Student: The target is a DUF6292 domain-containing protein from Pseudonocardiaceae: MTDTLVDDYDTHSRGLRAYVASVAGRLGIGMESCCLDTSRPSQAYIALDERLDQFPGRDLALLWDEGSGWIAALDGHGDDDMVIVSRLYGDVMPDPATVARFVTSLNEMAG

The starting antibody Fv, numbered sequentially along each chain, is: VH: QVQLVQSGAEVKKPGASVKVSCKAFGYTFTSYVIHWVRQAPGQGLEWVGWIIPEDGSANYAQKFQGRVTMTRDTSISTAYMELSRLRSDDTAVYYCARRDNLTLALDIWGQGTMVTVSS VL: DIQMTQSPSSVSASVGDRVTIACRASESISDNLNWYQQRPGKAPQLLIYAASNLESGVPSRFSGSGSGTDFTLTINSLQPEDFATYYCQQLWSISTTFGGGTKLEIK

The two are predicted to dock like this:
Amino acid sequence: MTDTLVDDYDTHSRGLRAYVASVAGRLGIGMESCCLDTSRPSQAYIALDERLDQFPGRDLALLWDEGSGWIAALDGHGDDDMVIVSRLYGDVMPDPATVARFVTSLNEMAG
Amino acid sequence: QVQLVQSGAEVKKPGASVKVSCKAFGYTFTSYVIHWVRQAPGQGLEWVGWIIPEDGSANYAQKFQGRVTMTRDTSISTAYMELSRLRSDDTAVYYCARRDNLTLALDIWGQGTMVTVSS
Amino acid sequence: DIQMTQSPSSVSASVGDRVTIACRASESISDNLNWYQQRPGKAPQLLIYAASNLESGVPSRFSGSGSGTDFTLTINSLQPEDFATYYCQQLWSISTTFGGGTKLEIK
Repeated sequence: MTDTLVDDYDTHSRGLRAYVASVAGRLGIGMESCCLDTSRPSQAYIALDERLDQFPGRDLALLWDEGSGWIAALDGHGDDDMVIVSRLYGDVMPDPATVARFVTSLNEMAG
Repeated sequence: QVQLVQSGAEVKKPGASVKVSCKAFGYTFTSYVIHWVRQAPGQGLEWVGWIIPEDGSANYAQKFQGRVTMTRDTSISTAYMELSRLRSDDTAVYYCARRDNLTLALDIWGQGTMVTVSS
Repeated sequence: DIQMTQSPSSVSASVGDRVTIACRASESISDNLNWYQQRPGKAPQLLIYAASNLESGVPSRFSGSGSGTDFTLTINSLQPEDFATYYCQQLWSISTTFGGGTKLEIK
């Protein structure tokens, strides 16, 4: 029992790190701009290099939570730290290419 | 009793401006994004933009860029949309709507404000 | 640019009928799609969020399905109050867009 739980945790931690590295790599971002918490519940943060054209005064970030998946948010100043601008519905851990396309599409203008 | 209550109907001439208000009741105004959506008579819904009431920053549809300004007054829980250089095809009902924080859907809508642009 | 195409633009049906309404996105938007109902002379109301989740208070005869580019709203056993216009909305980009609408008329 204990050996199985330790092995599962180590596999989970390595798997999550590899997944986040794949997402960051697709975005052209090094792991130095990422923060991971591999405990349960697991979370991740990716500081994006680009800002949204409509909000040039705010940093853009991706947040991941193992319960809710990916969120794109503006890093705030003041009492509210983050403003969610979009959420990637569907799979909690979608292909890294899907996450990268989600980020790229945030600036697309409505038709 | 969460609701959005909008200002009354407006009749304007081409070239003028209109400012529509949207007052929030029953929730913390600064905690939710407000969208503006319009509907010309007999036509579909057209997104105009959204505003973050906490800091006043806004995102506009490209069609309205340069003609629309969205503002708010947090002391009276009120959002505003101002549309300038009006033309006849701006005749529409203008809605404000609250964006839910979890679903990002427009869950509460104002009653709409008819803006008529005629010479 | 993400374009949302609804079909048909209008449909005539009778009380008790089953109706399906389609919405197609110009690119994959995952489950990032909402449905709204607008009765004549009224503001729109949220019906379904994230492609398939019914908003609180929405009757179970409404259902949504689809993911990616192709989405469907289904109404089982139409009631008189269901004669309205239905709009889909993509929220994949921050500059969200609505479909052109589908008007459901009584036959």

Tutor: All structures and binding effects here are model predictions, so experiments might show something different.

Student: What does light S95I do in CDR-L3?

Tutor: Predicted binding is reduced. In the starting design, our template, this serine rests against target M109 and A110. The mutant has no reliable pose, so it is only an inference that branched isoleucine fits there less well.

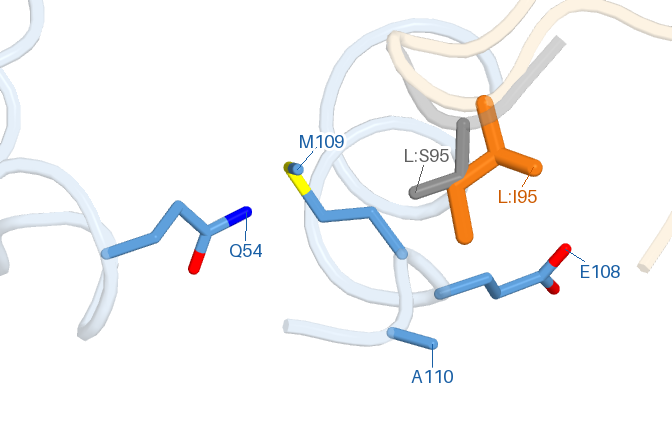
Light S95I (old side chain gray, new orange) is shown with target Q54, E108, M109 and A110 (blue). Throughout, dashed lines are the polar contacts of just the one model drawn; some don't hold up in repeat predictions, and the text doesn't count them.

Student: What about heavy W50I with heavy N59Q, both in CDR-H2?

Tutor: That mutant is predicted to bind far more weakly. The tryptophan lies against target F55 and V85, while the asparagine hydrogen-bonds to target Q54 and also touches F55. The new contacts are uncertain, and neither substitution can be blamed alone.

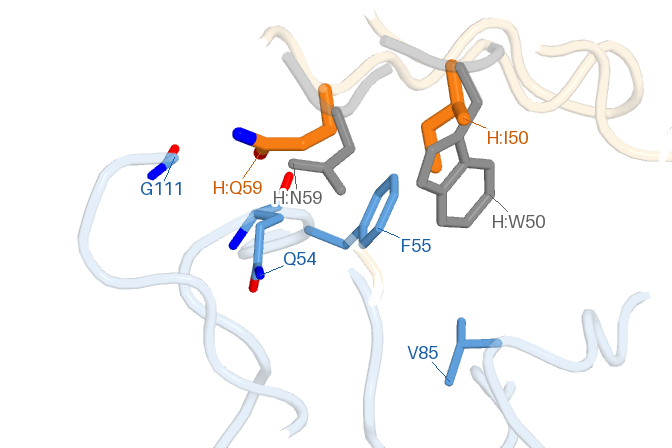
Heavy W50I and N59Q appear with target Q54, F55 and V85.

Student: And light W92S in CDR-L3?

Tutor: The predicted effect is strongly negative. Tryptophan spans target L88, R101, F102 and S105, and hydrogen-bonds to S105. The mutant cannot be placed confidently, but serine is probably much too small to cover that surface.

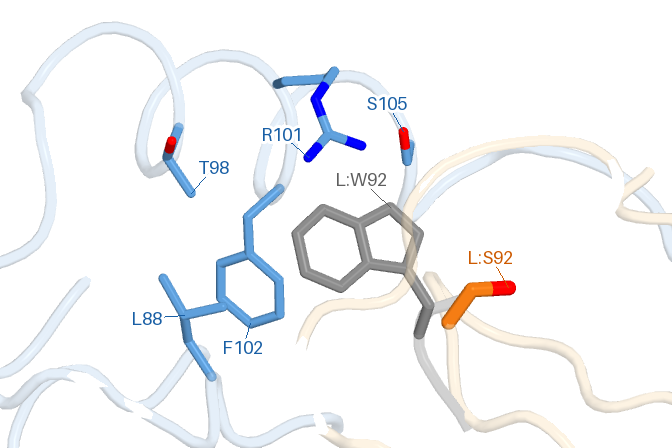
Light W92S is overlaid on the template pose beside target L88, R101, F102 and S105.

Student: How does heavy R99K in CDR-H3 fare?

Tutor: Predicted binding is greatly reduced. Arginine hydrogen-bonds to the backbone of target I84. Lysine keeps the charge but may lack the reach and geometry for that bond, though its position is unresolved.

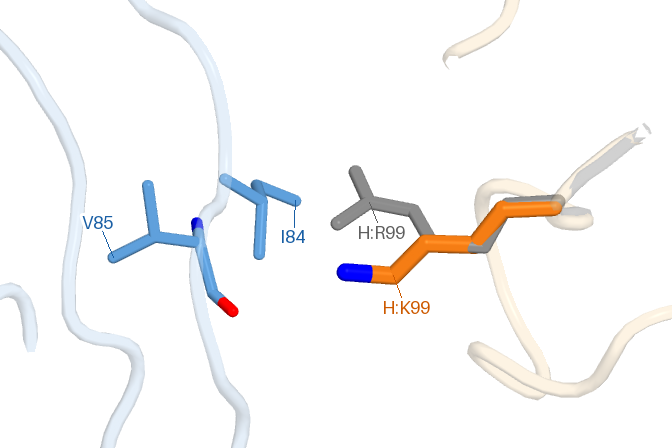
Heavy R99K is overlaid on the template pose near target I84 and V85.

Student: What happens with heavy S57F in CDR-H2?

Tutor: It is predicted to bind much more weakly. Serine sits against target F55, where a bulky ring may not fit. No dependable pose emerges to confirm that.

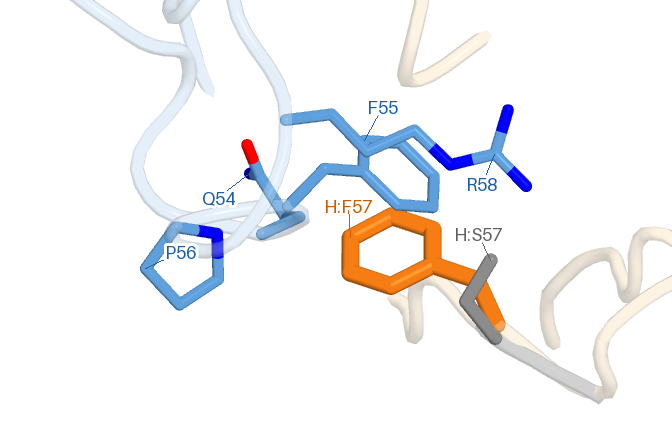
Heavy S57F is superimposed on the template pose with target Q54, F55 and R58.

Student: And light I94W in CDR-L3?

Tutor: Predicted binding is sharply reduced. Isoleucine nestles against target V85 and L106. The mutant's contacts are unclear, but tryptophan is plausibly too large for this hydrophobic site.

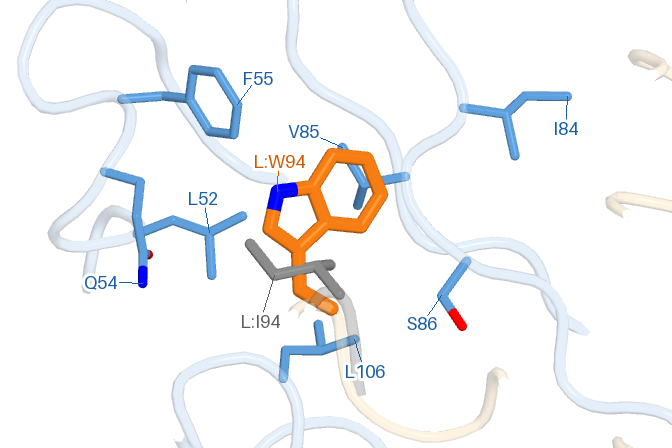
Light I94W is laid onto the template pose near target L52, V85 and L106.

Student: Back at light 95, what does S95R do?

Tutor: Its predicted effect is strongly negative. A long, charged side chain replaces the serine beside target M109 and A110, and the pose becomes uncertain. Together with the isoleucine result, this suggests limited room.

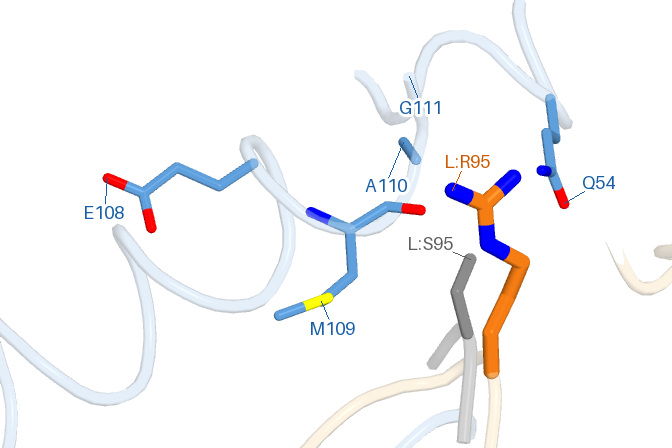
Light S95R is shown with target E108, M109, A110 and G111.

Student: What about heavy D55Y in CDR-H2 together with light W92L?

Tutor: The pair is predicted to bind far more weakly. Tyrosine cannot keep aspartate's salt bridge to target R58, and leucine offers less surface than tryptophan to the target helix around F102. Either could matter, and there is no trustworthy pose to consult.

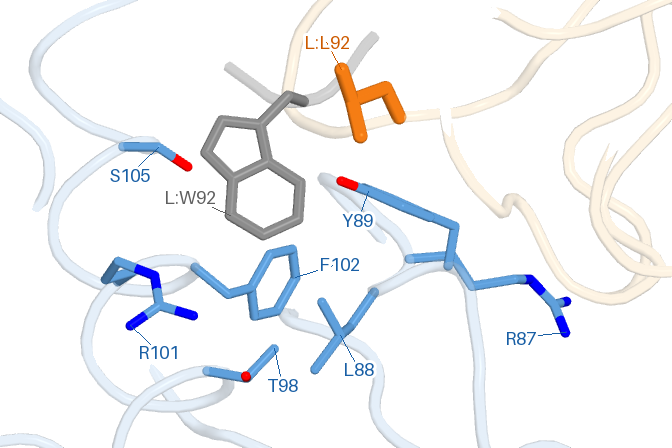
Light W92L appears with target L88, R101, F102 and S105.

Student: How about heavy S57D?

Tutor: Predicted binding is greatly reduced. The new arrangement is unresolved, but a charge against target F55 may be costly to desolvate. Both substitutions here suggest a preference for a small, neutral residue.

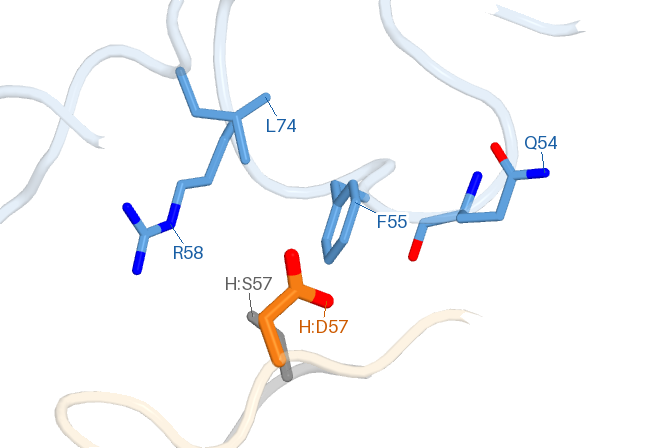
Heavy S57D is overlaid on the template pose beside target F55, R58 and L74.

Student: What does heavy L102I do in CDR-H3?

Tutor: Predicted binding is essentially unchanged, and the template keeps leucine. Its backbone hydrogen-bonds to target R87 and Y89, while isoleucine retains only the R87 bond. Working through the backbone may make this position tolerant of a similar side chain.

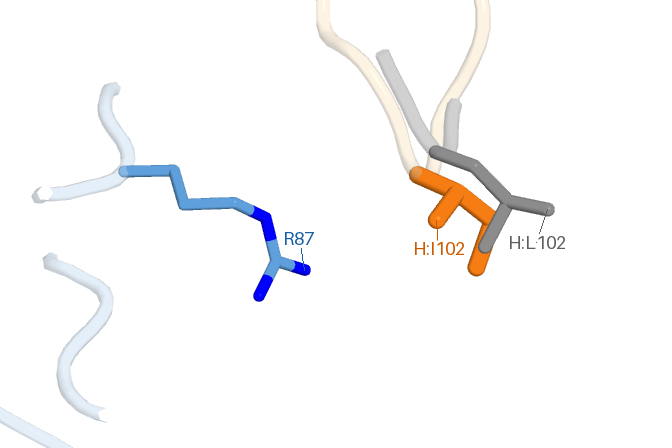
Heavy L102I is shown with target R87.

Student: And light E27Q in CDR-L1?

Tutor: The predicted effect is strongly negative. The glutamate lies near target E108, so removing its charge might have relieved repulsion. Instead the mutant has no reliable pose, and that contact does not explain the loss.

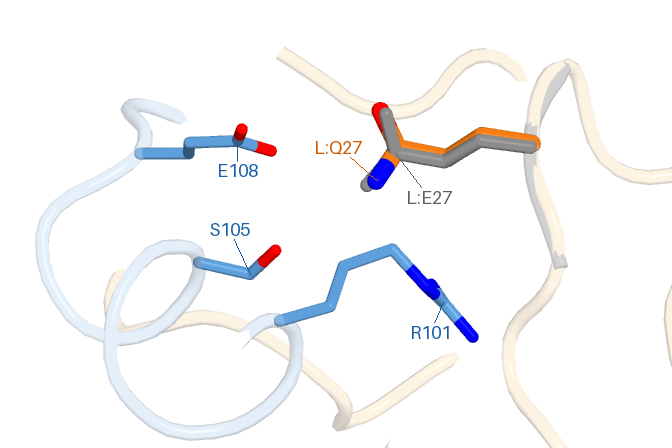
Light E27Q is superimposed on the template pose with target R101, S105 and E108.

Student: What happens when heavy W50A joins light W92Y?

Tutor: The mutant is predicted to bind much more weakly. Alanine removes the ring that meets target F55 and V85, while tyrosine reshapes the one meeting target L88 and F102. With the new contacts uncertain, their shares cannot be separated.

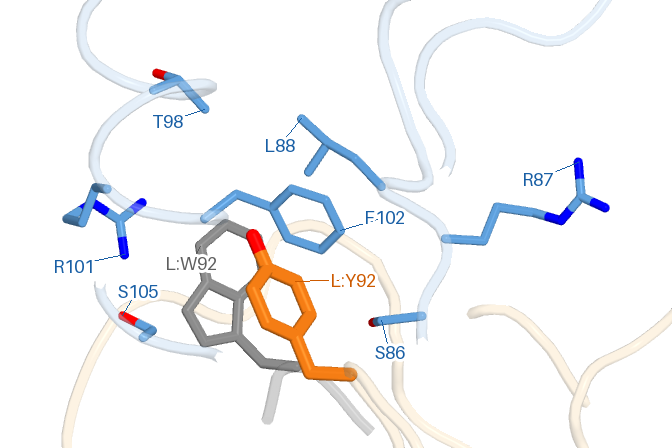
Light W92Y appears beside target L88, R101, F102 and S105.

Student: And heavy W50L alone?

Tutor: Predicted binding is about unchanged, so tryptophan stays. Leucine loses target V85 but still touches F55, suggesting that a medium-sized hydrophobic residue of suitable shape can suffice.

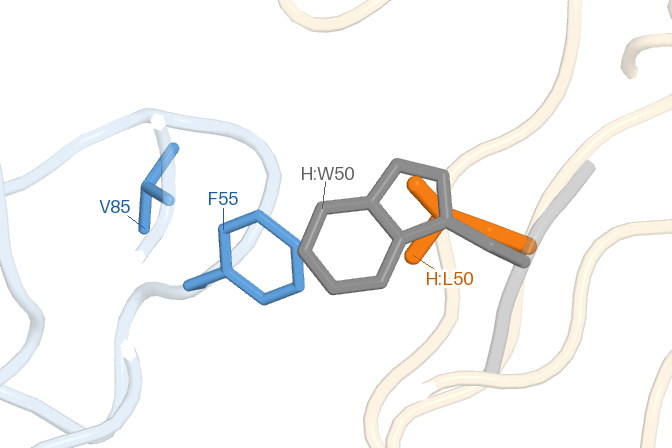
Heavy W50L is shown with target F55 and V85.

Student: What about light S30V in CDR-L1?

Tutor: Predicted binding is improved. Serine's hydrogen bond to the backbone of target Y89 gives way to valine packing against target L88, and that hydrophobic contact is probably worth more. Elsewhere, heavy E54 now lies near the like-charged target D81. This mutant becomes the template.

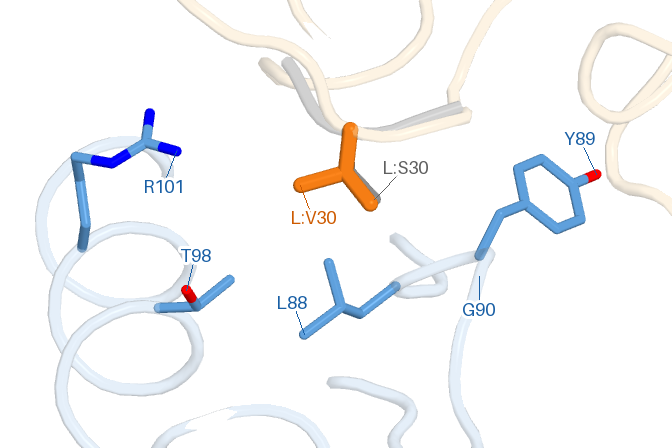
Light S30V appears with target L88, Y89 and G90.

Student: How do heavy E54S in CDR-H2 and light D31K in CDR-L1 fare together?

Tutor: Their predicted effect is positive, and both enter the template. Heavy S54 only grazes target V83, giving up a salt bridge to target R58 but also the possible repulsion from D81. Light K31 touches target Y89, where aspartate touched Y89 and G90. Heavy N59 also loses its hydrogen bond to target Q54. Charge relief may help, but neither substitution is tested alone.

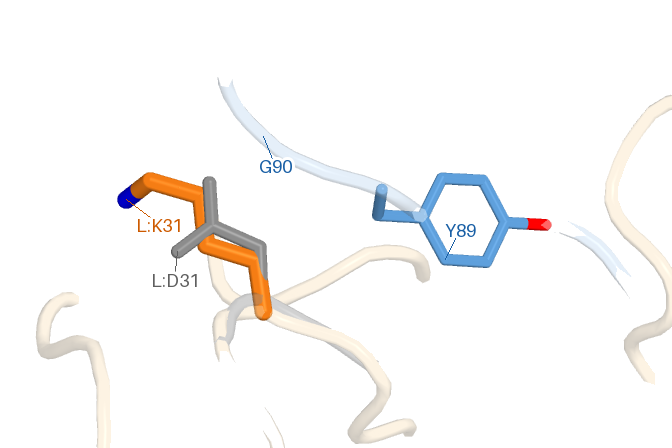
Light D31K is shown beside target Y89 and G90.

Student: What about light E27R with light S95P?

Tutor: Predicted binding is greatly reduced. In this template, light E27 forms a salt bridge with target R101, which arginine would tend to repel. Proline could distort the loop beside target M109 and A110. Without a dependable pose, both remain guesses.

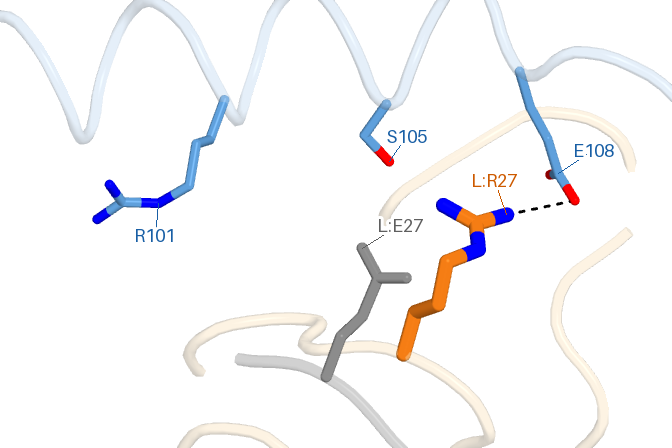
Light E27R appears with target R101, S105 and E108.

Student: What does heavy N59Y do?

Tutor: It is predicted to bind far more tightly and becomes the template. Tyrosine keeps asparagine's contacts with target Q54 and F55, reaches L52 and hydrogen-bonds to N107, apparently bridging two target loops. Hydrogen bonds also appear from heavy S57 to target R58, from the heavy Y60 backbone to target Q54, and from the light D1 backbone to target E108. Heavy I52 loses contact with target F55.

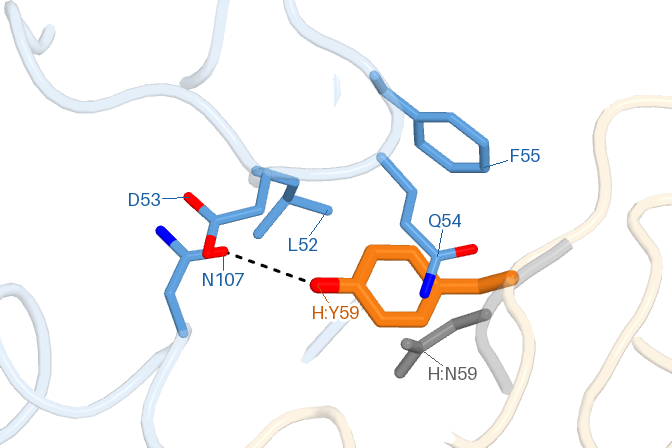
Heavy N59Y is shown with target L52, Q54, F55 and N107.

Student: And heavy Y59H with light W92F?

Tutor: The predicted effect is strongly negative. Histidine hydrogen-bonds to target Q54 and touches M109, but loses L52, F55 and N107. The three hydrogen bonds that accompanied tyrosine vanish, although heavy I52 regains target F55 and the light L91 backbone bonds to target S86. Phenylalanine keeps tryptophan's packing partners and bonds to target S105 through its backbone. The contacts point toward heavy 59, but both substitutions may contribute.

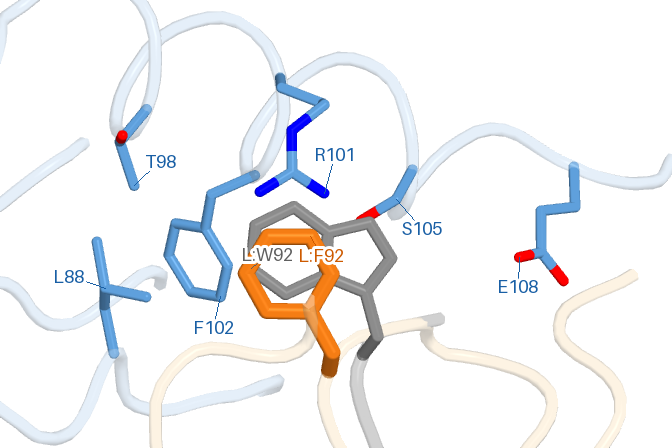
Light W92F appears with target L88, R101, F102 and S105.

Student: Which design ranks best overall?

Tutor: The one carrying heavy E54S and N59Y with light S30V and D31K, predicted to bind far more tightly than the start: VH: QVQLVQSGAEVKKPGASVKVSCKAFGYTFTSYVIHWVRQAPGQGLEWVGWIIPSDGSAYYAQKFQGRVTMTRDTSISTAYMELSRLRSDDTAVYYCARRDNLTLALDIWGQGTMVTVSS VL: DIQMTQSPSSVSASVGDRVTIACRASESIVKNLNWYQQRPGKAPQLLIYAASNLESGVPSRFSGSGSGTDFTLTINSLQPEDFATYYCQQLWSISTTFGGGTKLEIK

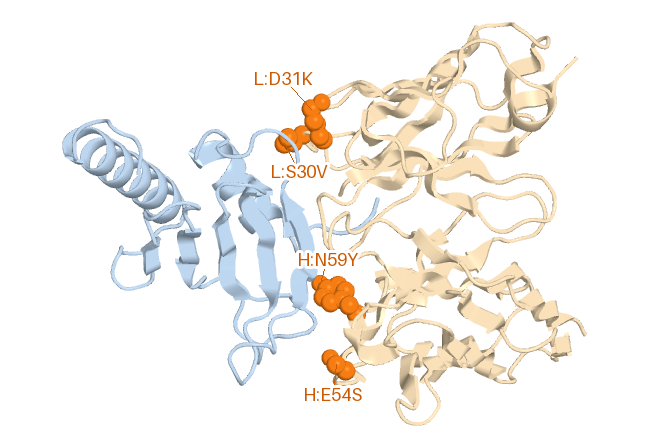
The final complex shows the target in pale blue and the binder in pale orange, with side chains that differ from the start as orange spheres.

Student: So what does this target want from a binder?

Tutor: The predictions favor two aromatic anchors: tyrosine at heavy 59, reaching target L52, F55 and N107, and tryptophan at light 92, covering target L88 and the helix from R101 to S105. They favor compact hydrophobic residues at light 30 and 94, arginine at heavy 99 for the target I84 backbone, and glutamate at light 27 near target R101. Heavy S54 and light K31 are supported only as a pair. Heavy 50 tolerates leucine, and heavy 102 isoleucine.

They disfavor bulk or charge in place of the serines at heavy 57 and light 95, a large ring at light 94, and a small residue at light 92. Even the conservative heavy R99K and light E27Q are predicted to be very costly.